Binder mutations against an Actinophytocola subtilisin inhibitor domain

The target is a subtilisin inhibitor domain-containing protein from Actinophytocola, possibly just one domain of it: MTSHRLGGTLLALAASLSVVLAPTADAEPRTSTLTLAVLGPEGALHVVRLLCDPPGGTHPAPVRACRELAAAGGDFDELGREDGMCTMEYRPVVAVARGDWDGEPVRWRERFANPCLMSMGTGTVFDF

The starting design is a 64-residue minibinder: MSAEMFTQIYKYIERSDELSEEEKEELADKAIDLFMNVGGLSVKYPFDPEKGQKFFDEFVESIQ

A model of the two together, with the target as the first chain:
């Protein structure tokens, strides 16, 4: 009698669970798509696209910009470095980000007292 | 919306004496969204001036 061939059946249920986990483990990396703008002093406007995973777009240094954003967990408020010195010059500039980071919507805007402070606060991401 | 129109709208909002700071923030973000959505729609060409003009006119009407 080969009815005992059912002995693998309960283990087959475990295998089916493994199959379900395997497909979900192949979740696709989510390309980030950002439009970045700088409203500079005297009305200058600079706009680039930044793609991440993989890095790309019209940003002049997309690999480094994506790396810096990833290190900040996609949080634009956590960008930047505190190294260096800036003058107290008041030439306000505005940095803007729109799009998505790793599937999450991005709506960020920050005003800086001058371009040096923007560079220090945002690193490579708004260096264009 | 063209880059020139966007810049004019943004500066108008920022320099307004009649808007509260909260209203300025809301309208600035709305203007940015309109500008960036038109720019995004023109992925092969950075901007679409005719679509930009239409969105600019609609935006001005919406704040009056």
């Amino acid at each position: 009698m080969t009815s005992h061939r059912l002995g693998g059946t309960l283990l087959a249920l475990a295998a089916s669970l493994s199959v379900v986990l395997a497909p979900t483990a192949d979740a696709e990396p989510r390309t980030s798509t950002l439009t970045l703008a700088v409203l500079g002093p005297e009305g200058a406007l600079h706009v680039v696209r930044l793609l991440c995973d993989p890095p790309g777009g019209t940003h002049p240094a997309p690999v480094r910009a994506c790396r810096e954003l990833a290190a900040a967990g996609g949080d634009f408020d956590e960008l930047g470095r505190e190294d260096g010195m800036c003058t107290m010059e008041y030439r306000p500039v505005v940095a803007v980000a729109r799009g998505d980071w790793d599937g999450e919507p991005v709506r960020w805007r920050e005003r800086f007292a001058n371009p040096c402070l923007m560079s220090m606060g945002t690193g490579t991401v708004f260096d264009f | 919306m063209s880059a020139e129109m966007f810049t004019q709208i943004y500066k108008y909002i920022e320099r307004s004496d009649e808007l509260s700071e909260e209203e300025k923030e809301e309208l600035a973000d709305k203007a940015i969204d309109l500008f960036m959505n038109v720019g995004g729609l023109s992925v092969k060409y950075p901007f679409d001036p005719e679509k930009g003009q239409k969105f600019f006119d609609e935006f001005v009407e919406s704040i009056q």

Every structure and every effect on binding described here is predicted by computation, not measured.

1. F6L/Y10R changes the first helix of the starting design, our initial parent. Binder Phe6 rests against the target's Leu39 and Leu45, and binder Tyr10 against that same Leu39. The variant comes out behind in the prediction and has no reliable docked position. Removing both rings, and bringing a charge toward a leucine, probably weakens a hydrophobic contact. The parent stays, as it does unless a variant beats it.

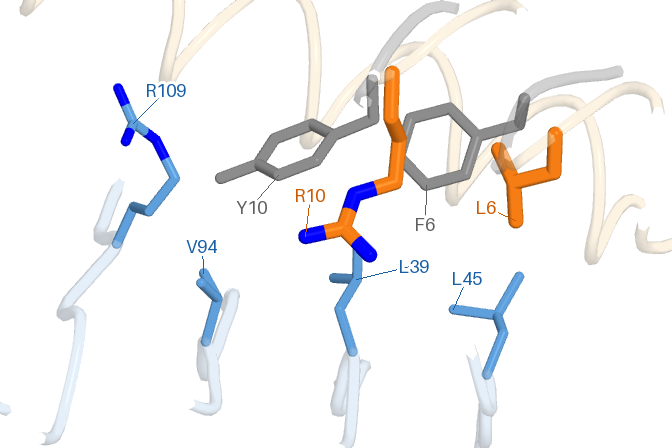
Y10R and F6L with target Leu39, Leu45, Val94 and Arg109, showing old side chains in gray, new ones in orange and target residues in blue. Here and below, any dashes link polar atoms that lie close in one sampled model; the description keeps to bonds found in a majority of the models.

2. F6Y/D29Q adds a hydroxyl to Phe6, over the target's leucines, and neutralizes Asp29, which forms salt bridges from the second helix to target Arg98 and Arg109. Predicted affinity is lower, and the model cannot place the binder with confidence. The lost charge or a hydroxyl in greasy surroundings could be responsible.

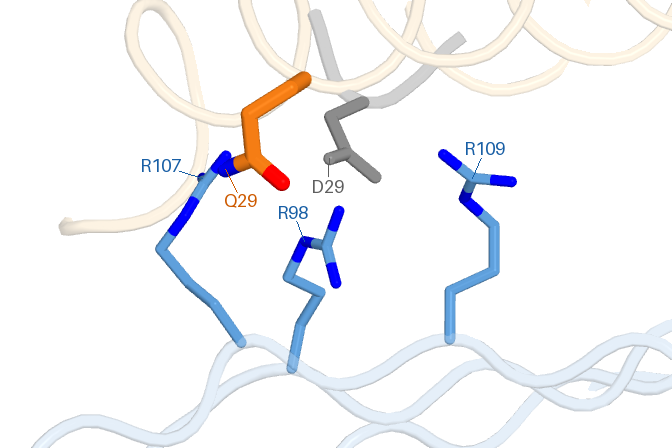
D29Q with target Arg98, Arg107 and Arg109.

3. I32Y/V43E replaces Ile32, which lies against target Val96 and Arg98, and Val43, a binder strand residue with no consistent target contact. This variant is inferior by the score. Its placement is uncertain, but a tyrosine ring may be too bulky for the isoleucine's space, and a glutamate could disturb the binder's own strand.

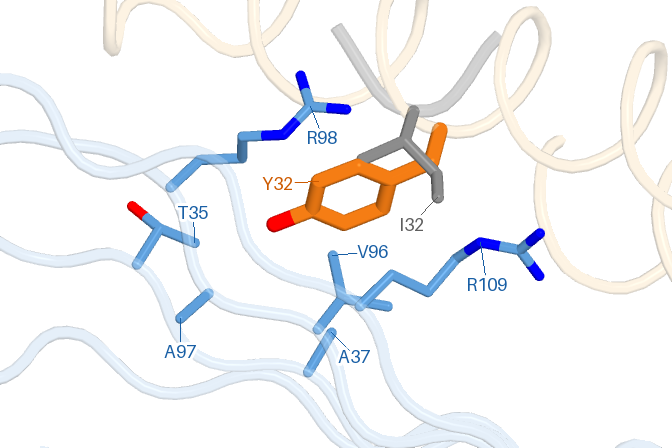
I32Y with target residues including Val96, Arg98 and Arg109.

4. A28T/V43I enlarges two binder side chains. Ala28 only grazes target Arg109, while Val43 makes no lasting contact. The result is expected to be a weaker binder, and no dependable complex emerges. The contacts do not explain this, although threonine is generally less comfortable in a helix than alanine.

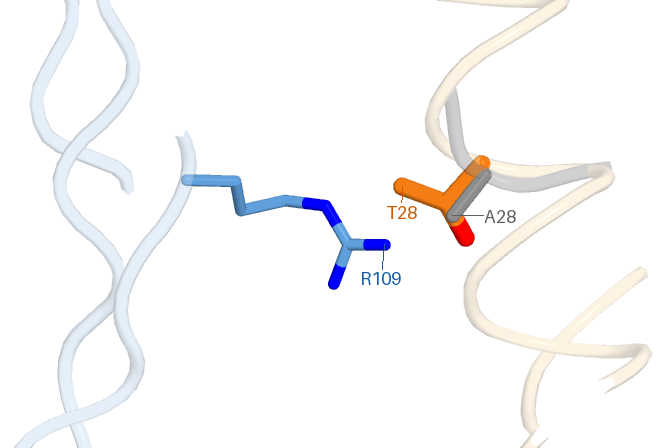
A28T with target Arg109.

5. A28V/I32K alters Ala28, at the edge of target Arg109, along with Ile32, which covers target Val96 and Arg98. The prediction puts this variant behind the parent, with no trustworthy docking arrangement. Lysine plausibly suits position 32 poorly, since it brings positive charge to a valine flanked by arginines, but Val28 may contribute too.

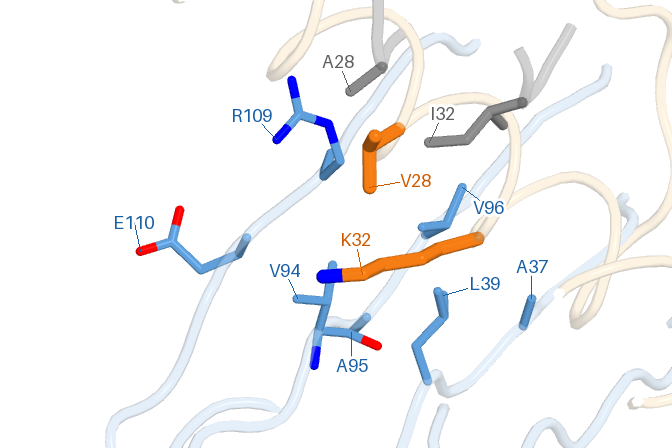
I32K and A28V with target residues including Leu39, Val94, Val96 and Arg109.

6. In E25G/F35M, both changes fall in the second helix. Glu25 has a salt bridge and a backbone hydrogen bond with target Arg109, and Phe35 leans on target Leu45 and Val47. Predicted affinity drops, and the binding mode becomes unclear. Glycine removes the charge and tends to loosen helices, while flexible methionine may cover the hydrophobic patch less well than a flat ring.

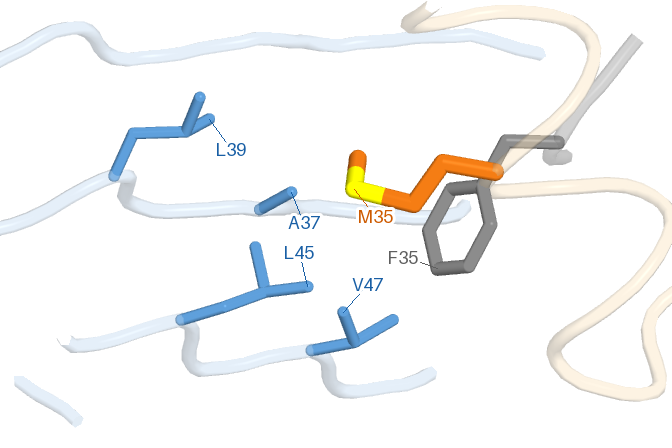
F35M with target Ala37, Leu39, Leu45 and Val47.

7. A3Y/E25W puts aromatic rings in place of Ala3, which just brushes target Leu45, and Glu25, the partner of target Arg109. By the score, the variant is inferior. With no convincing complex to inspect, the likely costs are the missing salt bridge and the difficulty of accommodating so much bulk.

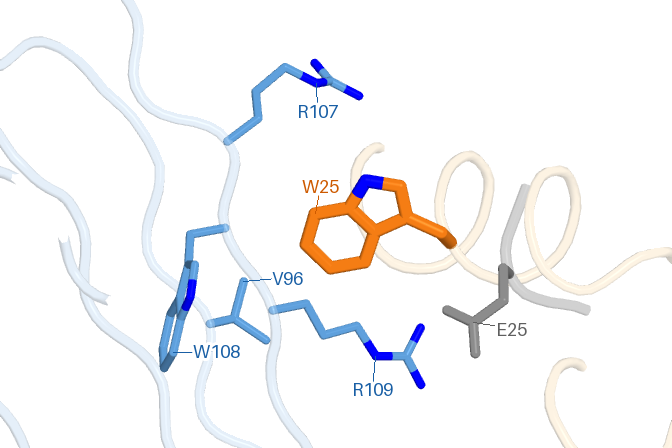
E25W with target Val96, Arg107, Trp108 and Arg109.

8. A28K/G40A lengthens Ala28, which scarcely reaches target Arg109, and adds a methyl group to Gly40, a binder loop residue without a regular target contact. This variant comes out ahead in the prediction and becomes the parent. Lys28 lies against Arg109 despite their like charges, Ala40 has no steady contact, and binder Glu14 gains a salt bridge to target Arg111. Packing by the lysine's long carbon chain may outweigh the repulsion, or alanine may stiffen the loop; the pair does not separate these possibilities.

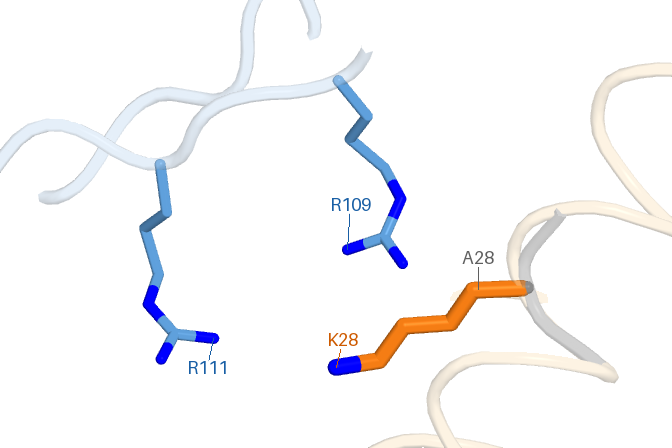
A28K with target Arg109 and Arg111.

9. A3M/L41H changes Ala3, in marginal contact with target Leu45, and Leu41, a binder strand residue with no stable hold on the target. Predicted affinity is about the same, so the A28K/G40A parent remains. Met3 now packs against Leu45, while His41 stays unengaged. Binder Asp29 gains a backbone hydrogen bond with target Arg98, and the bridge from binder Glu14 to target Arg111 disappears. These changes may offset each other or simply matter little.

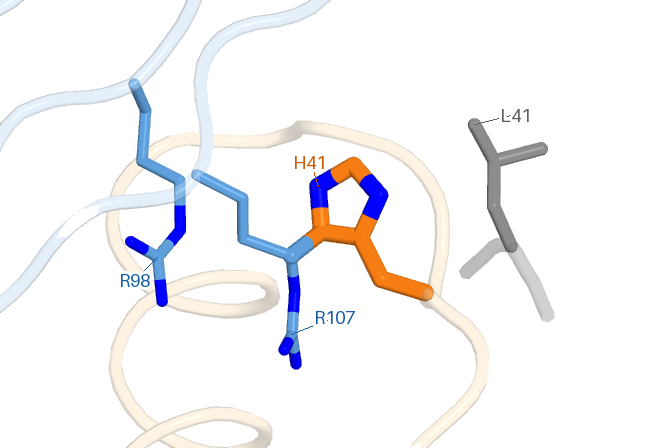
L41H with target Arg98 and Arg107.

10. F35M/V43L swaps Phe35, seated on target Leu45 and Val47, and Val43, which lacks a persistent contact. A weaker binder is expected, and the model finds no secure placement. Met35 has now fallen behind with different accompanying mutations, which suggests, without isolating it, that the ring matters.

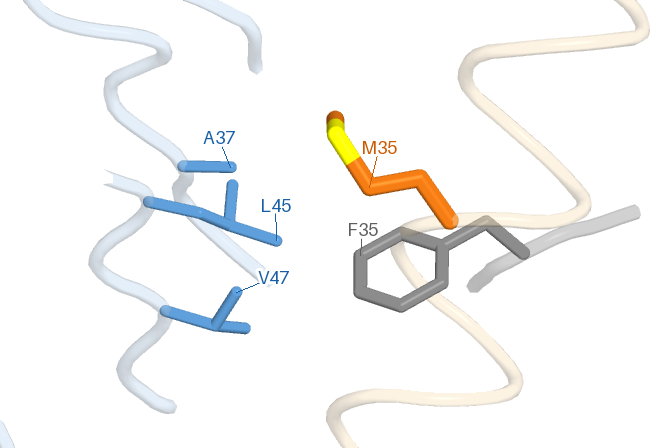
F35M with target Ala37, Leu45 and Val47.

11. T7K/K28R replaces Thr7, which sits against target Leu39 and Gly43, and Lys28, alongside target Arg109. The variant trails its parent in the prediction, and its docking is unresolved. Lysine may be too long and charged for the threonine's spot, and arginine may tolerate a positive neighbor less well than lysine does here.

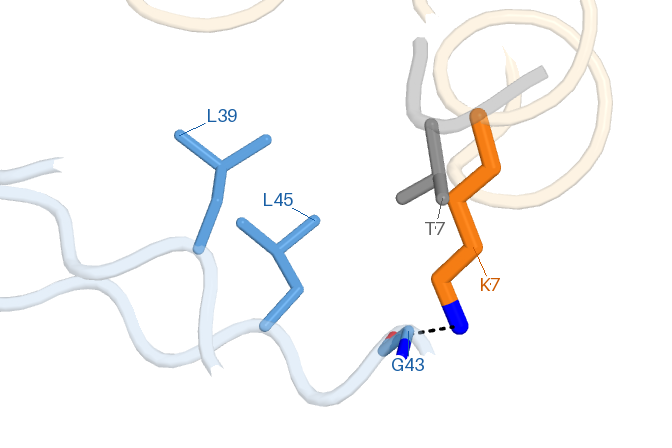
T7K with target Leu39, Gly43 and Leu45.

12. E25D/G39P shortens Glu25, which holds target Arg109 by a salt bridge and a backbone hydrogen bond, and puts proline at Gly39, a binder loop position with no steady contact. Predicted affinity is far higher, and this variant becomes the parent. Asp25 keeps the salt bridge, while Pro39 only skims target Val47. The binder also shifts on the target. Its Thr7 trades target Gly43 for Leu45, its Ile32 reaches target Arg109, and its Met36 reaches target Leu36. Proline restricts the backbone and may help position the strand that follows, though the gain belongs to the pair.

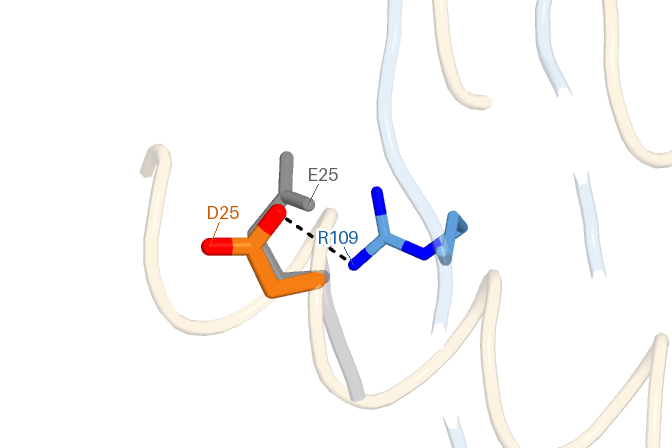
E25D with target Arg109.

13. D33Y/K44R alters Asp33, salt-bridged to target Arg98 and Arg107, and Lys44, which in this parent packs against target Glu42 and Ala44 and pairs with the charge of Glu42. The variant is inferior by the score. Tyr33 makes no consistent contact. Arg44 still touches Ala44 but exchanges the salt bridge for hydrogen bonds to the backbone of target Pro41 and Glu42. Binder Ile32 and Met36 also lose their newly gained contacts. The loss of charge pairing at both sites is a likely cause.

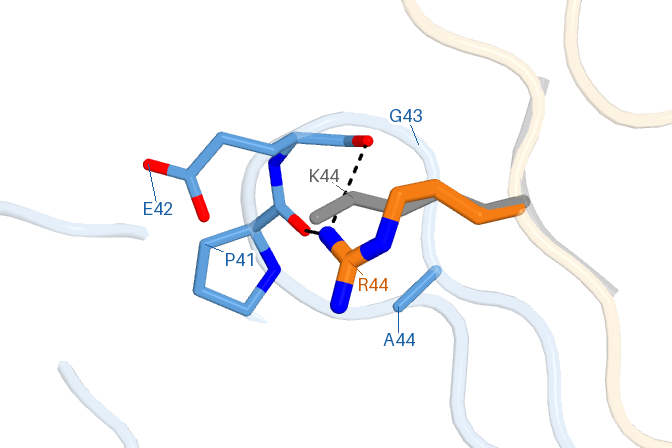
K44R with target Pro41, Glu42, Gly43 and Ala44.

14. F35Q/L41E replaces two binder residues that now share the patch formed by target Leu45 and Val47. Phe35 packs there from the helix, and Leu41 from the strand, where its backbone also hydrogen-bonds to that of Val47. This is expected to be a much weaker binder, with no credible docked structure. Polar side chains would be costly to bury here and probably leave the patch without a hydrophobic partner.

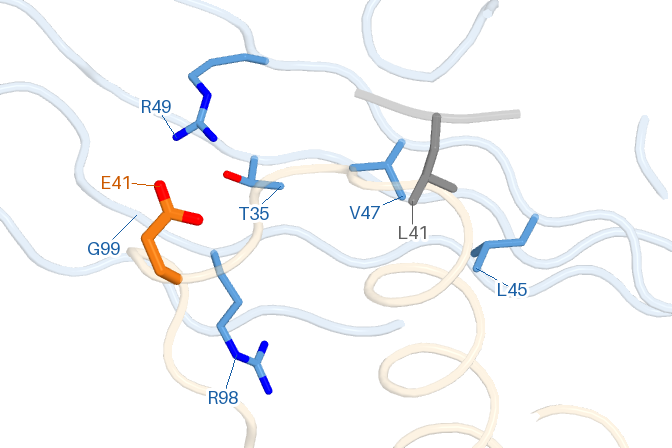
L41E with target residues including Leu45, Val47 and Arg49.

15. A3R/I32V changes Ala3, at the fringe of target Leu45, and trims Ile32, which spans target Val96, Arg98 and Arg109. The variant comes out far behind in the prediction, and its position on the target is indeterminate. Valine may leave a gap in close packing, but the arginine could also be to blame.

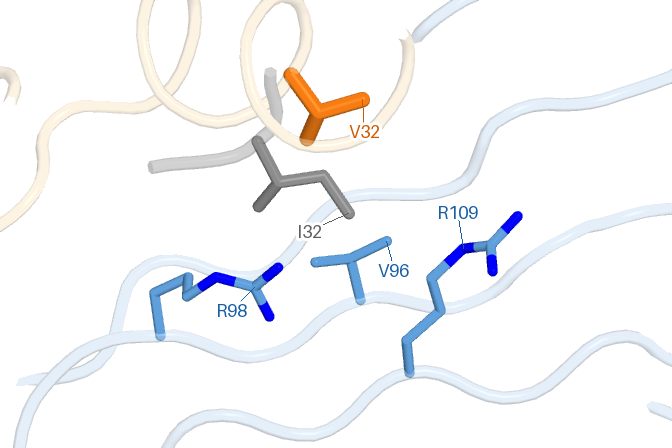
I32V with target Val96, Arg98 and Arg109.

16. D29S/S42L replaces Asp29, bridged to target Arg98 and Arg109, and Ser42, which hydrogen-bonds to target His46. Predicted affinity falls. Ser29 makes only glancing contact with target Arg98, Arg107 and Arg109, and Leu42 packs against His46 without the hydrogen bond. The new packing apparently does not repay the lost polar interactions. As with glutamine earlier, a neutral residue at 29 accompanies a setback.

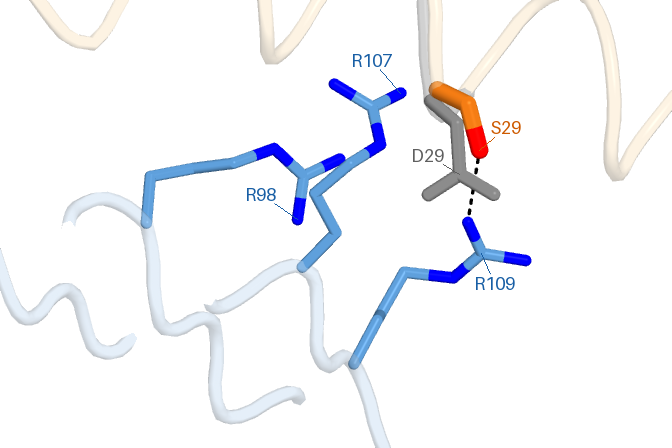
D29S with target Arg98, Arg107 and Arg109.

17. F6W/F35E enlarges Phe6, which rests on target Leu45, and puts an acid in place of Phe35, over target Leu45 and Val47. The score rates this variant far inferior, and no binding mode stands out as reliable. A carboxylate facing those hydrocarbon side chains is probably unfavorable, and tryptophan may add crowding.

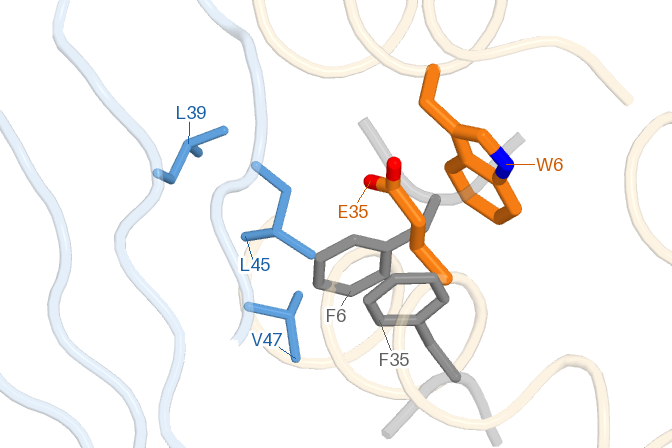
F35E and F6W with target Leu39, Leu45 and Val47.

18. D33N/L41Y neutralizes Asp33, the partner of target Arg98 and Arg107, and enlarges Leu41, which packs against target Leu45 and Val47. Predicted affinity is much lower. Asn33 has only a hydrogen bond to Arg98, and Tyr41 keeps the backbone bond to Val47 but loses the packing. Binder Thr7 and Lys44 lose packing too, while binder Asp25, Ala40 and Ser42 gain contacts with target Arg109, Val48 and His46, respectively. Those gains seem unable to replace the salt bridges and the leucine's fit.

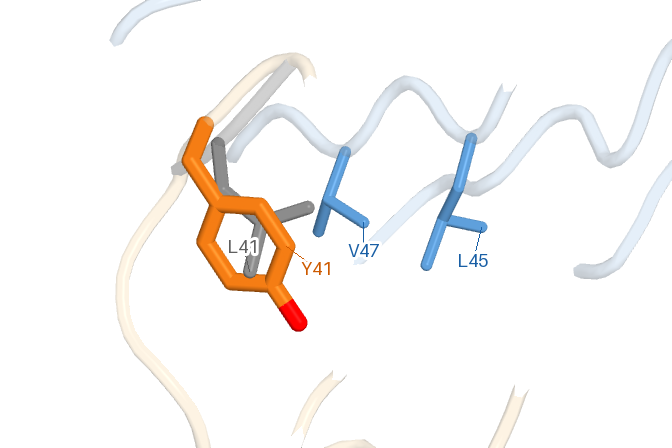
L41Y with target Leu45 and Val47.

19. D25E/K28Q changes two neighbors of target Arg109: Asp25, which forms a salt bridge with it, and Lys28, which packs beside it. The variant comes out about level in the prediction, and the parent is kept. Glu25 makes a backbone hydrogen bond with Arg109 in place of the bridge. Gln28 and binder Tyr10 also hydrogen-bond to Arg109, while binder Ile32 loses touch with it. This site appears to accept several polar arrangements, which hints that Pro39 mattered more than Asp25 in variant 12.

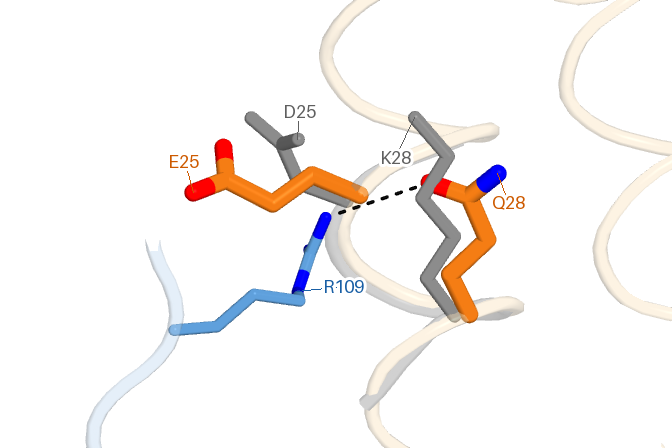
K28Q and D25E with target Arg109.

The best design overall is variant 12, which carries E25D/A28K/G39P/G40A. It has a confidently modelled interface and is expected to be a far stronger binder than the starting design: MSAEMFTQIYKYIERSDELSEEEKDELKDKAIDLFMNVPALSVKYPFDPEKGQKFFDEFVESIQ

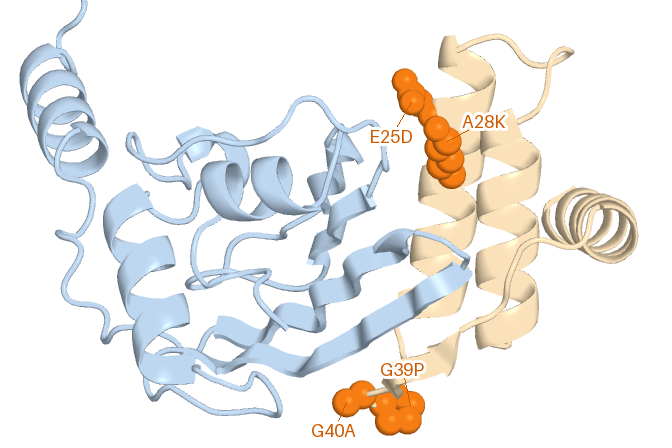
The whole final complex, with the target in pale blue, the binder in pale orange and side chains that differ from the start as orange spheres.

Because mutations came in pairs, the preferences at single positions are inferences. The predictions favor hydrophobic cover for target Leu39, Leu45 and Val47, supplied by binder Phe6, Tyr10, Phe35 and Leu41, with Thr7 alongside. They also favor Ile32 against target Val96 and Arg98, where the unmutated Met36 packs as well. Beside this surface, target Arg98, Arg107 and Arg109 are best met by acids at binder positions 25, 29 and 33. Position 25 appears to accept aspartate or glutamate, and position 28 a long polar side chain such as lysine or glutamine.

The favored design also has Pro39 and Ala40 leading into an extended segment, where binder Leu41, Val43 and Tyr45 pair through their backbones with target Val47, Leu45 and Gly43. Along it, binder Ser42 hydrogen-bonds to target His46, and binder Lys44 complements target Glu42. The predictions argue against putting charge on the hydrophobic patch, removing the acids that face the arginines, or changing the size of closely packed residues such as Ile32, Phe35 and Leu41.